# Designing an antibody against Maeo_1037

The target was the UPF0179 protein Maeo_1037 from Methanococcus aeolicus: MDKRITLIGSKIAKTGNEFIYCGVLEECSECRFKKICHDGLIVGKRYRIVSVRSAKHPCIAYGDGVKVIEVEPSNNFTILIESKKALEGLTLSHSDIQCNNILCKYYNLCHSEGMPEKYKIMELHEKIKCPKGNSLIKATVSTIN

The starting antibody Fv, with its heavy chain (HC) and light chain (LC) each numbered sequentially, was: VH: QVQLQESGPGLVKPSQTLSLTCTVSGYSISEGYYWHWIRQHPGKGLEWIGSIYHTGSTDYNPSLKSLVTISADTSKNQFSLKLSSVTAADTAVYYCARVDWYSGYGNYFDYWGQGTTVTVSS VL: DIQMTQSPSSVSASVGDRVTITCKASQGISSWVAWYQQKPGKAPEPLIYYASTLESGVPSRFSGSGSGTDFTLTISSLQPEDFATYYCQQANDFPWTFGQGTKLEIK

In silico complex, binder last:
Amino acid sequence: MDKRITLIGSKIAKTGNEFIYCGVLEECSECRFKKICHDGLIVGKRYRIVSVRSAKHPCIAYGDGVKVIEVEPSNNFTILIESKKALEGLTLSHSDIQCNNILCKYYNLCHSEGMPEKYKIMELHEKIKCPKGNSLIKATVSTIN
Amino acid sequence: QVQLQESGPGLVKPSQTLSLTCTVSGYSISEGYYWHWIRQHPGKGLEWIGSIYHTGSTDYNPSLKSLVTISADTSKNQFSLKLSSVTAADTAVYYCARVDWYSGYGNYFDYWGQGTTVTVSS
Amino acid sequence: DIQMTQSPSSVSASVGDRVTITCKASQGISSWVAWYQQKPGKAPEPLIYYASTLESGVPSRFSGSGSGTDFTLTISSLQPEDFATYYCQQANDFPWTFGQGTKLEIK
């Protein structure tokens, strides 16, 4: 329903990529494309790129320029949660998994930056073998606005 | 109201350089829009030639890239087309145009000049 | 280059008829299509942009639809001033390209 049009750095302008809109940069305060880049986007909200126009445009903030993209809101994440808490449809409060192993290949799924306070489990995927022995399952979750 | 007007010679000899100027009134070309040249061949269709942003950044149709130069003079509120080494195939009506970025997200030409006919003939 | 193939090349129609013109892109272009009307001796004028958005001042009998590769311009009830040549244009990728045109003539 609400596709939005914006611009993003040309290196990250790929269909399927997601980003969190962080607001107007200081470099953009005098930019003539400011309204096109920023109008209609909500600070802190995650967006998915659904199409990319190929033309590059000059931008002070992005040295390789920007491209026009179409985006739509994306409320879905992939994370690891404890298997005993994992039931599709369940709403959980976010809590970090107690693990400091930054070399773990699953680290970013256990310690997702920007996780909302609460989420709903939309789909369960495979269990993973945690090096510390935690019983974890990969899940697609949806933010609760 | 934004108005665009093409000017230049209507007859050019083969191998010479075609030079056209678009004069813009009612709007400053420095206000952040892209300014375009488009031509329409007899019995054929419309062909996009290229564009310029007022700071000098350009994009050209790859089929014309080695032959085309588009430039802008913000003090005169004009932008210009030079097409070198012309042949009879360059005979066309030439239009200058503006792309609407604000309401149209930069995907269509909201204002066109009246068009100027250029004939390439000995 | 993205090729835009317009059909038909010409249409003969009467006032009050419904007319449909199609445009097919050689690859996916999302909704980055515009439609223009051109009368003899005049520059093209925009009718529709972003596939379906009417330009300001364009009568509501004009409508556009489509996404991806297949796009349609429809005139729901033809008026005498609608006899002209119509062009589609893609702006997804440089070079921007136009359909070959559809001439709409009075029957």

All structures and binding effects described here were predicted by computation, and none was measured.

Design 1. HC Asn107 to Asp changed a residue that grazed target Arg53, and LC Ala34 to Asn changed one with no steady contact. The pair was predicted to be very damaging. No reliable binding pose emerged, so contacts could not explain the loss, and the starting antibody remained the template.

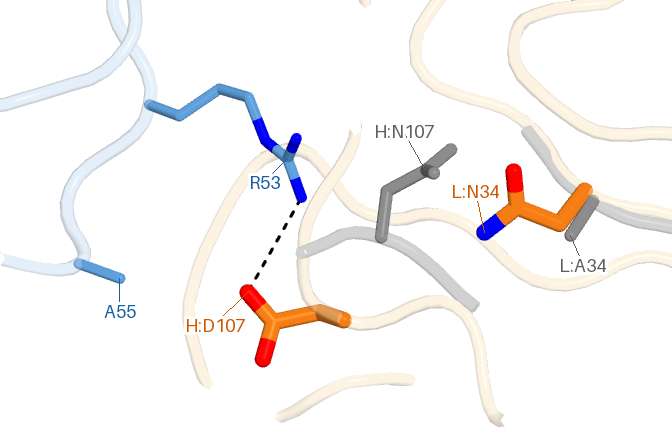
HC Asn107 to Asp and LC Ala34 to Asn near target Arg53 and Ala55, with the old binder overlaid on the new pose (old side chains gray, new ones orange, target residues blue). Each close-up shows one of several predicted models, with close polar atoms joined by dashes; the description keeps to bonds found in a majority of the models.

Design 2. HC Asn107 to Asp, beside target Arg53, came with HC Ser57 to Tyr, at a position lacking stable contact. The modelled interaction got much weaker, and neither was kept. Again the antibody could not be placed with confidence, leaving the cause unclear.

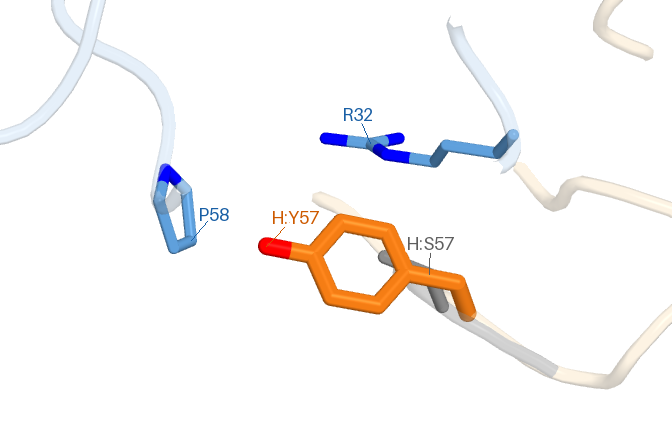
HC Ser57 to Tyr with target Arg32 and Pro58, the old binder overlaid on the new pose.

Design 3. HC Ser57 to Asp and HC Asp59 to Tyr, both replacing residues without steady contacts, accompanied HC Asn107 to Asp. The set was predicted to be harmless, and the template stayed. HC Tyr59 hydrogen-bonded to the backbone of target Lys56, while HC Asp57 brushed target Pro58 and HC Asp107 grazed target Arg53. Aspartate at HC 107 therefore seemed acceptable in some combinations.

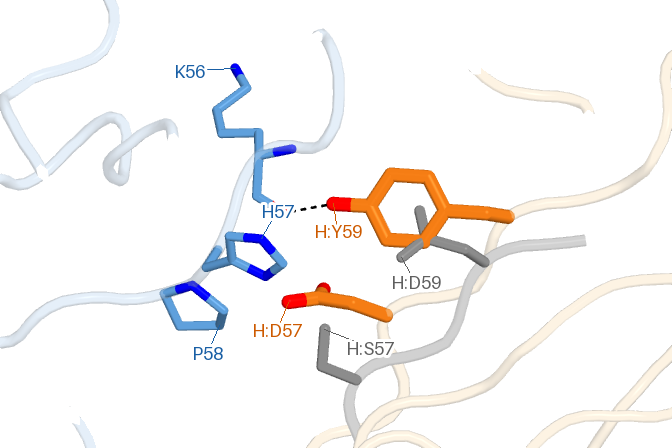
HC Asp59 to Tyr and HC Ser57 to Asp with target Lys56, His57 and Pro58.

Design 4. HC Glu31 to Tyr and HC Tyr102 to Glu joined HC Asn107 to Asp. The old glutamate had only skimmed target Arg32, whereas the old tyrosine had packed against target Lys35 and hydrogen-bonded to it. The modelled interface improved, and this became the template. HC Tyr31 lay against target Arg32, while HC Glu102 and HC Asp107 lightly touched target Lys35 and Arg53, respectively. Negative charge may have suited those basic neighbours, but no substitution could be credited alone.

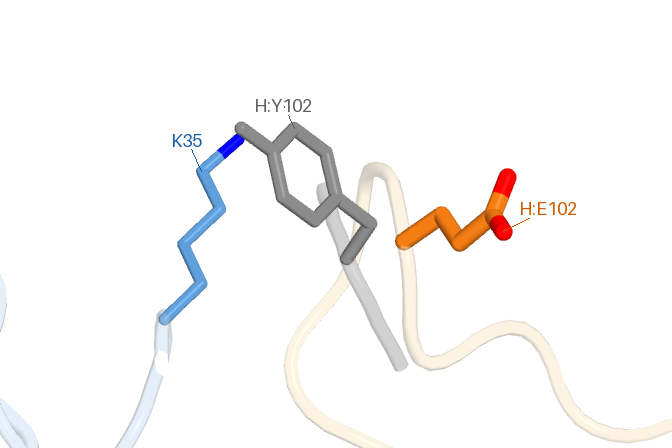
HC Tyr102 to Glu with target Lys35.

Design 5. HC His54 to Tyr and HC Thr55 to Ser altered two CDR-H2 residues with no lasting hold on the target. They were predicted to be tolerated but brought no gain and were dropped. Neither new residue made steady contact. HC Tyr33 gained contacts with target Arg32 and Phe33, apparently without net benefit.

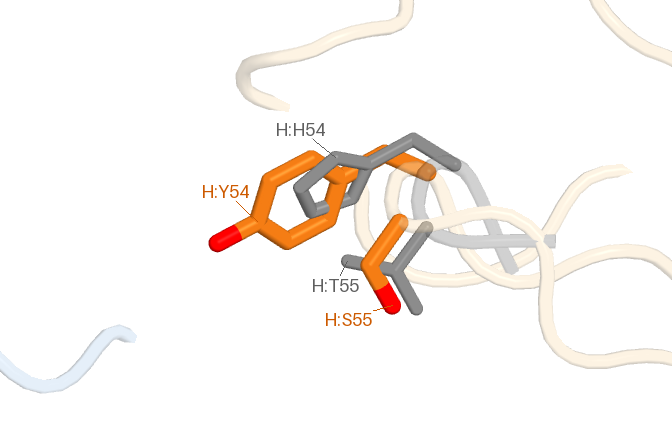
HC His54 to Tyr and HC Thr55 to Ser, with no target residue close enough to draw.

Design 6. HC Tyr31 to Glu removed a ring from target Arg32, while HC Ser103 to Asp and HC Gly104 to Ala changed CDR-H3 residues without stable contacts. By the model, this design was about as likely to bind as the template, which stayed. HC Glu31 skimmed target Arg32, and HC Ala104 brushed target Ile36. HC Tyr33 settled against the arginine, perhaps compensating for the lost ring.

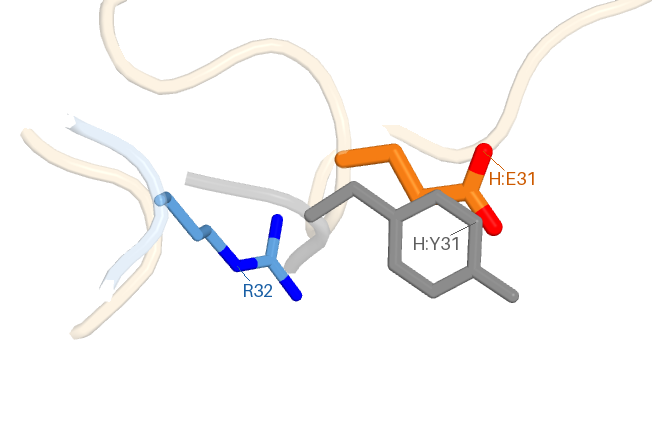
HC Tyr31 to Glu with target Arg32.

Design 7. HC Thr55 to Tyr replaced a residue without steady contact, and LC Phe94 to Tyr added a hydroxyl to a ring resting on target Ala55. The pair was predicted to be advantageous and was carried forward. LC Tyr94 kept the same packing and HC Tyr55 found no stable partner, so the contacts did not explain the gain.

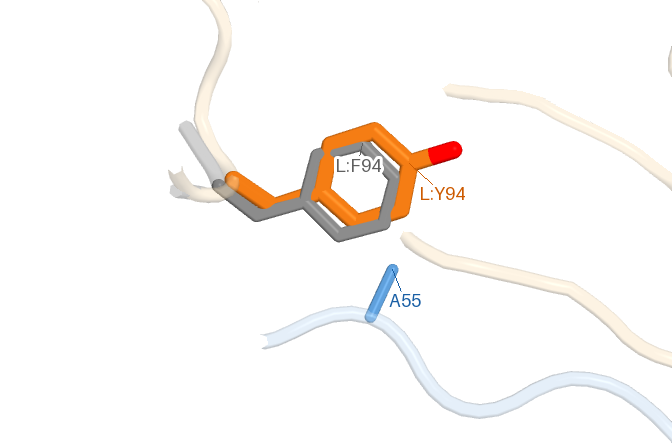
LC Phe94 to Tyr with target Ala55.

Design 8. HC Tyr31 to Glu and HC His54 to Tyr both bordered target Arg32, which the old tyrosine had leaned on and the histidine had grazed. The modelled interaction was essentially unchanged, and the template stayed. HC Tyr54 now packed against the arginine, and the HC Gly32 backbone hydrogen-bonded to it, while HC Tyr105 lost its packing with target Ile36. One ring may simply have stood in for another.

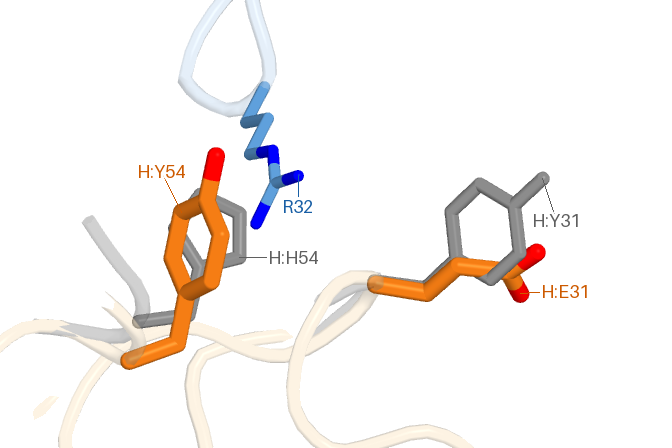
HC Tyr31 to Glu and HC His54 to Tyr with target Arg32.

Design 9. HC Tyr33 to Asp replaced a ring lying against target Arg32, and LC Ala91 to Glu enlarged a residue whose backbone hydrogen-bonded to target Arg53. The modelled interface deteriorated sharply, and both were discarded. HC Asp33 made no steady contact. LC Glu91 kept its backbone bond and HC Asp107 gained a salt bridge to target Arg53, but HC Gly106 lost its bond to that arginine. HC Trp101 also left target Ile36, and LC Ser30 lost its bond to target Glu70. The missing ring, crowding by glutamate, or both could have been responsible.

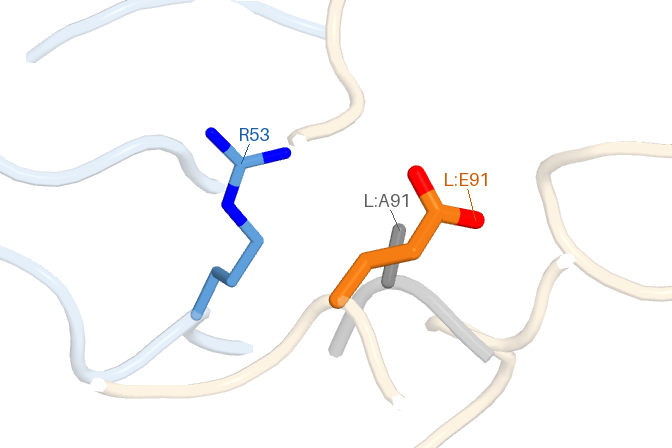
LC Ala91 to Glu with target Arg53.

Design 10. HC His54 to Tyr, HC Tyr55 to Thr and LC Ala91 to Ser came together. The histidine had grazed target Arg32, the tyrosine had no stable partner, and the alanine backbone had bonded to target Arg53. The set was predicted to be slightly helpful and became the template. HC Tyr54 packed against target Arg32, which also gained a hydrogen bond from the HC Gly32 backbone, and LC Ser91 preserved the bond to target Arg53. Fuller enclosure of target Arg32 may have contributed.

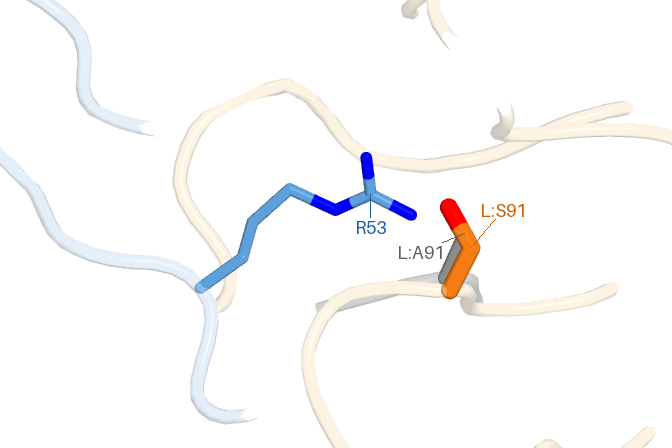
LC Ala91 to Ser with target Arg53.

Design 11. HC Tyr31 to Gln and HC Tyr33 to Gln replaced two CDR-H1 rings. The first residue had bonded to target Arg32 through its own backbone. The second had packed against target Arg32 and Phe33 and hydrogen-bonded to the arginine's backbone. The pair was predicted to be harmful and was not kept. HC Gln31 retained its bond, but HC Gln33 lost steady contact, and the backbones of HC Ser30 and Gly32 let go of the arginine. Losing the ring at HC 33 seemed the likelier cause.

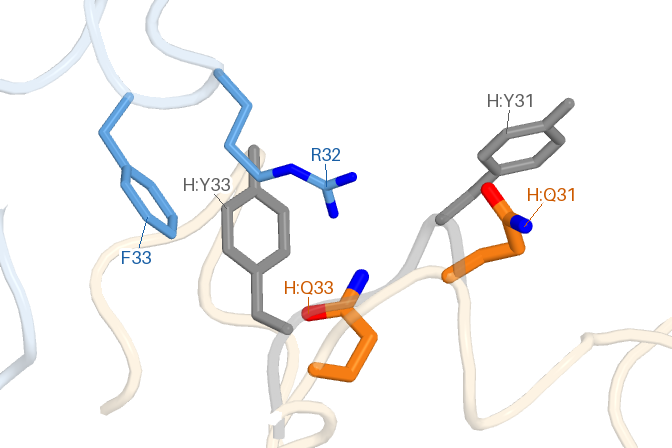
HC Tyr33 to Gln and HC Tyr31 to Gln with target Arg32 and Phe33.

Design 12. HC Tyr31 to Glu, HC Gly106 to Ser and LC Ser91 to Ala all changed residues that hydrogen-bonded through their backbones, the first to target Arg32 and the others to target Arg53. By the model, this design was far less likely to bind, and it was set aside. HC Glu31 and LC Ala91 kept their bonds, but HC Ser106 did not. Although HC Asp107 gained a salt bridge to target Arg53, HC Tyr53 and Tyr54 came away from target Phe33 and Arg32. Glycine may have allowed a loop shape that serine disfavored, though that substitution was not tested alone.

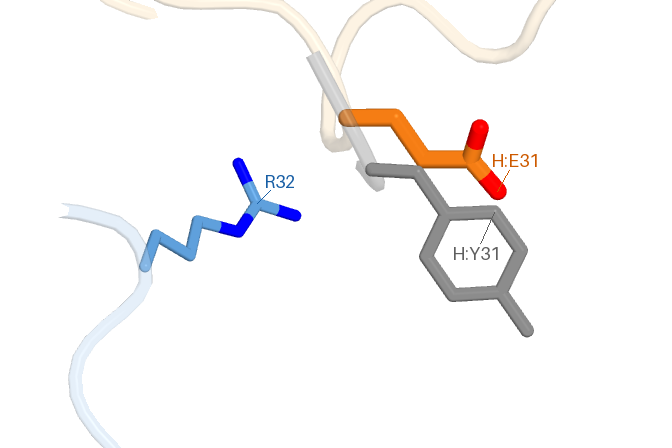
HC Tyr31 to Glu with target Arg32.

Design 13. LC Trp32 to Gln, made alone, replaced a ring that spanned target Ile5, Arg53, Val68 and Glu70. It was predicted to be severely damaging, and the tryptophan stayed. No dependable pose was found. A smaller, polar glutamine probably could not cover the hydrophobic side chains and the arginine as the broad indole had.

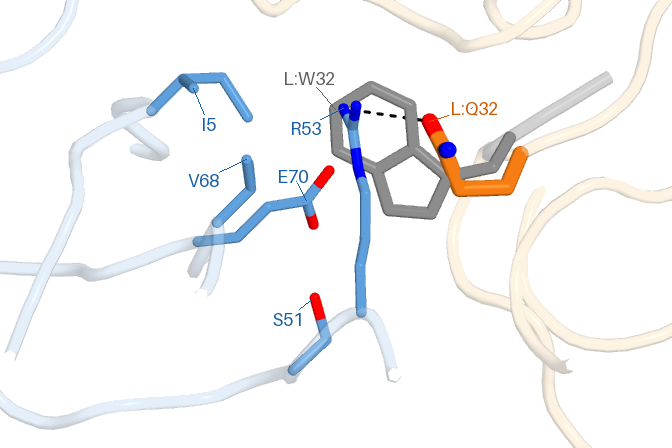
LC Trp32 to Gln with target Ile5, Ser51, Arg53, Val68 and Glu70.

Design 14. HC Tyr31 to Glu, also made alone, changed a residue whose backbone bonded to target Arg32. It was predicted to be harmless, and the template stayed. The bond survived, suggesting that the side chain mattered little here and that the loss in design 12 involved its other substitutions.

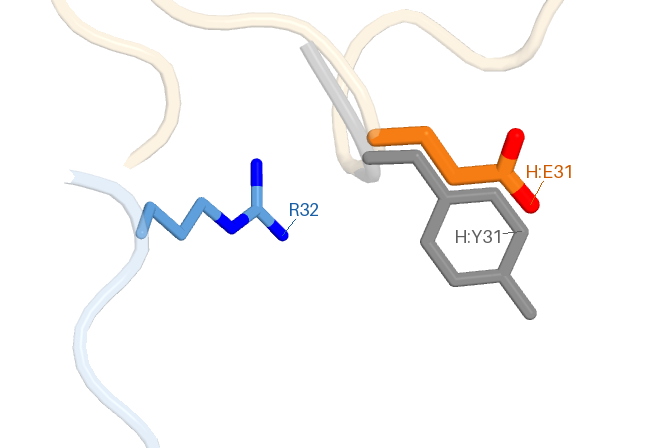
HC Tyr31 to Glu with target Arg32.

The best overall was design 10: VH: QVQLQESGPGLVKPSQTLSLTCTVSGYSISYGYYWHWIRQHPGKGLEWIGSIYYTGSTDYNPSLKSLVTISADTSKNQFSLKLSSVTAADTAVYYCARVDWESGYGDYFDYWGQGTTVTVSS VL: DIQMTQSPSSVSASVGDRVTITCKASQGISSWVAWYQQKPGKAPEPLIYYASTLESGVPSRFSGSGSGTDFTLTISSLQPEDFATYYCQQSNDYPWTFGQGTKLEIK

It carried HC Glu31 to Tyr, His54 to Tyr, Tyr102 to Glu and Asn107 to Asp, plus LC Ala91 to Ser and Phe94 to Tyr. By the model, it was far more likely to bind than the starting antibody, although confidence in its interface was only moderate.

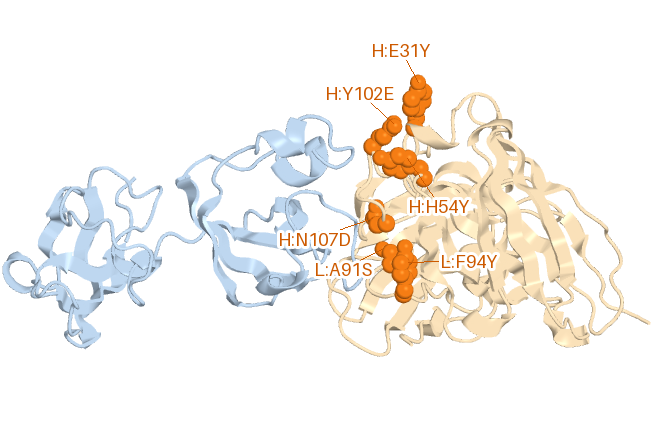
The whole final complex, with the target pale blue, the binder pale orange and side chains that differ from the start as orange spheres.

Against this target, the predictions favored large aromatic side chains over the hydrophobic surface. LC Trp32, covering target Ile5 and Val68, had the most direct support. HC Trp101 lay on target Phe33, Ile36, His57 and Val68, with further packing from HC Tyr34, HC Tyr105 and LC Tyr50, though none of these was varied. Around target Arg32, the favored arrangement combined tyrosines at HC 33 and, less certainly, HC 54 with backbone hydrogen bonds from HC 30 to 32. Around target Arg53, it used small residues bonding through their backbones: glycine at HC 106 and serine or alanine at LC 91. Acidic residues at HC 102 and 107 and tyrosine at LC 94 were favored only as parts of combinations.

The predictions argued against glutamine at LC 32 and, on the evidence of combined substitutions, against smaller polar residues at HC 33, glutamate at LC 91 and serine at HC 106. An added hydrogen bond or salt bridge did not guarantee stronger predicted binding, especially when existing packing and backbone bonds were lost.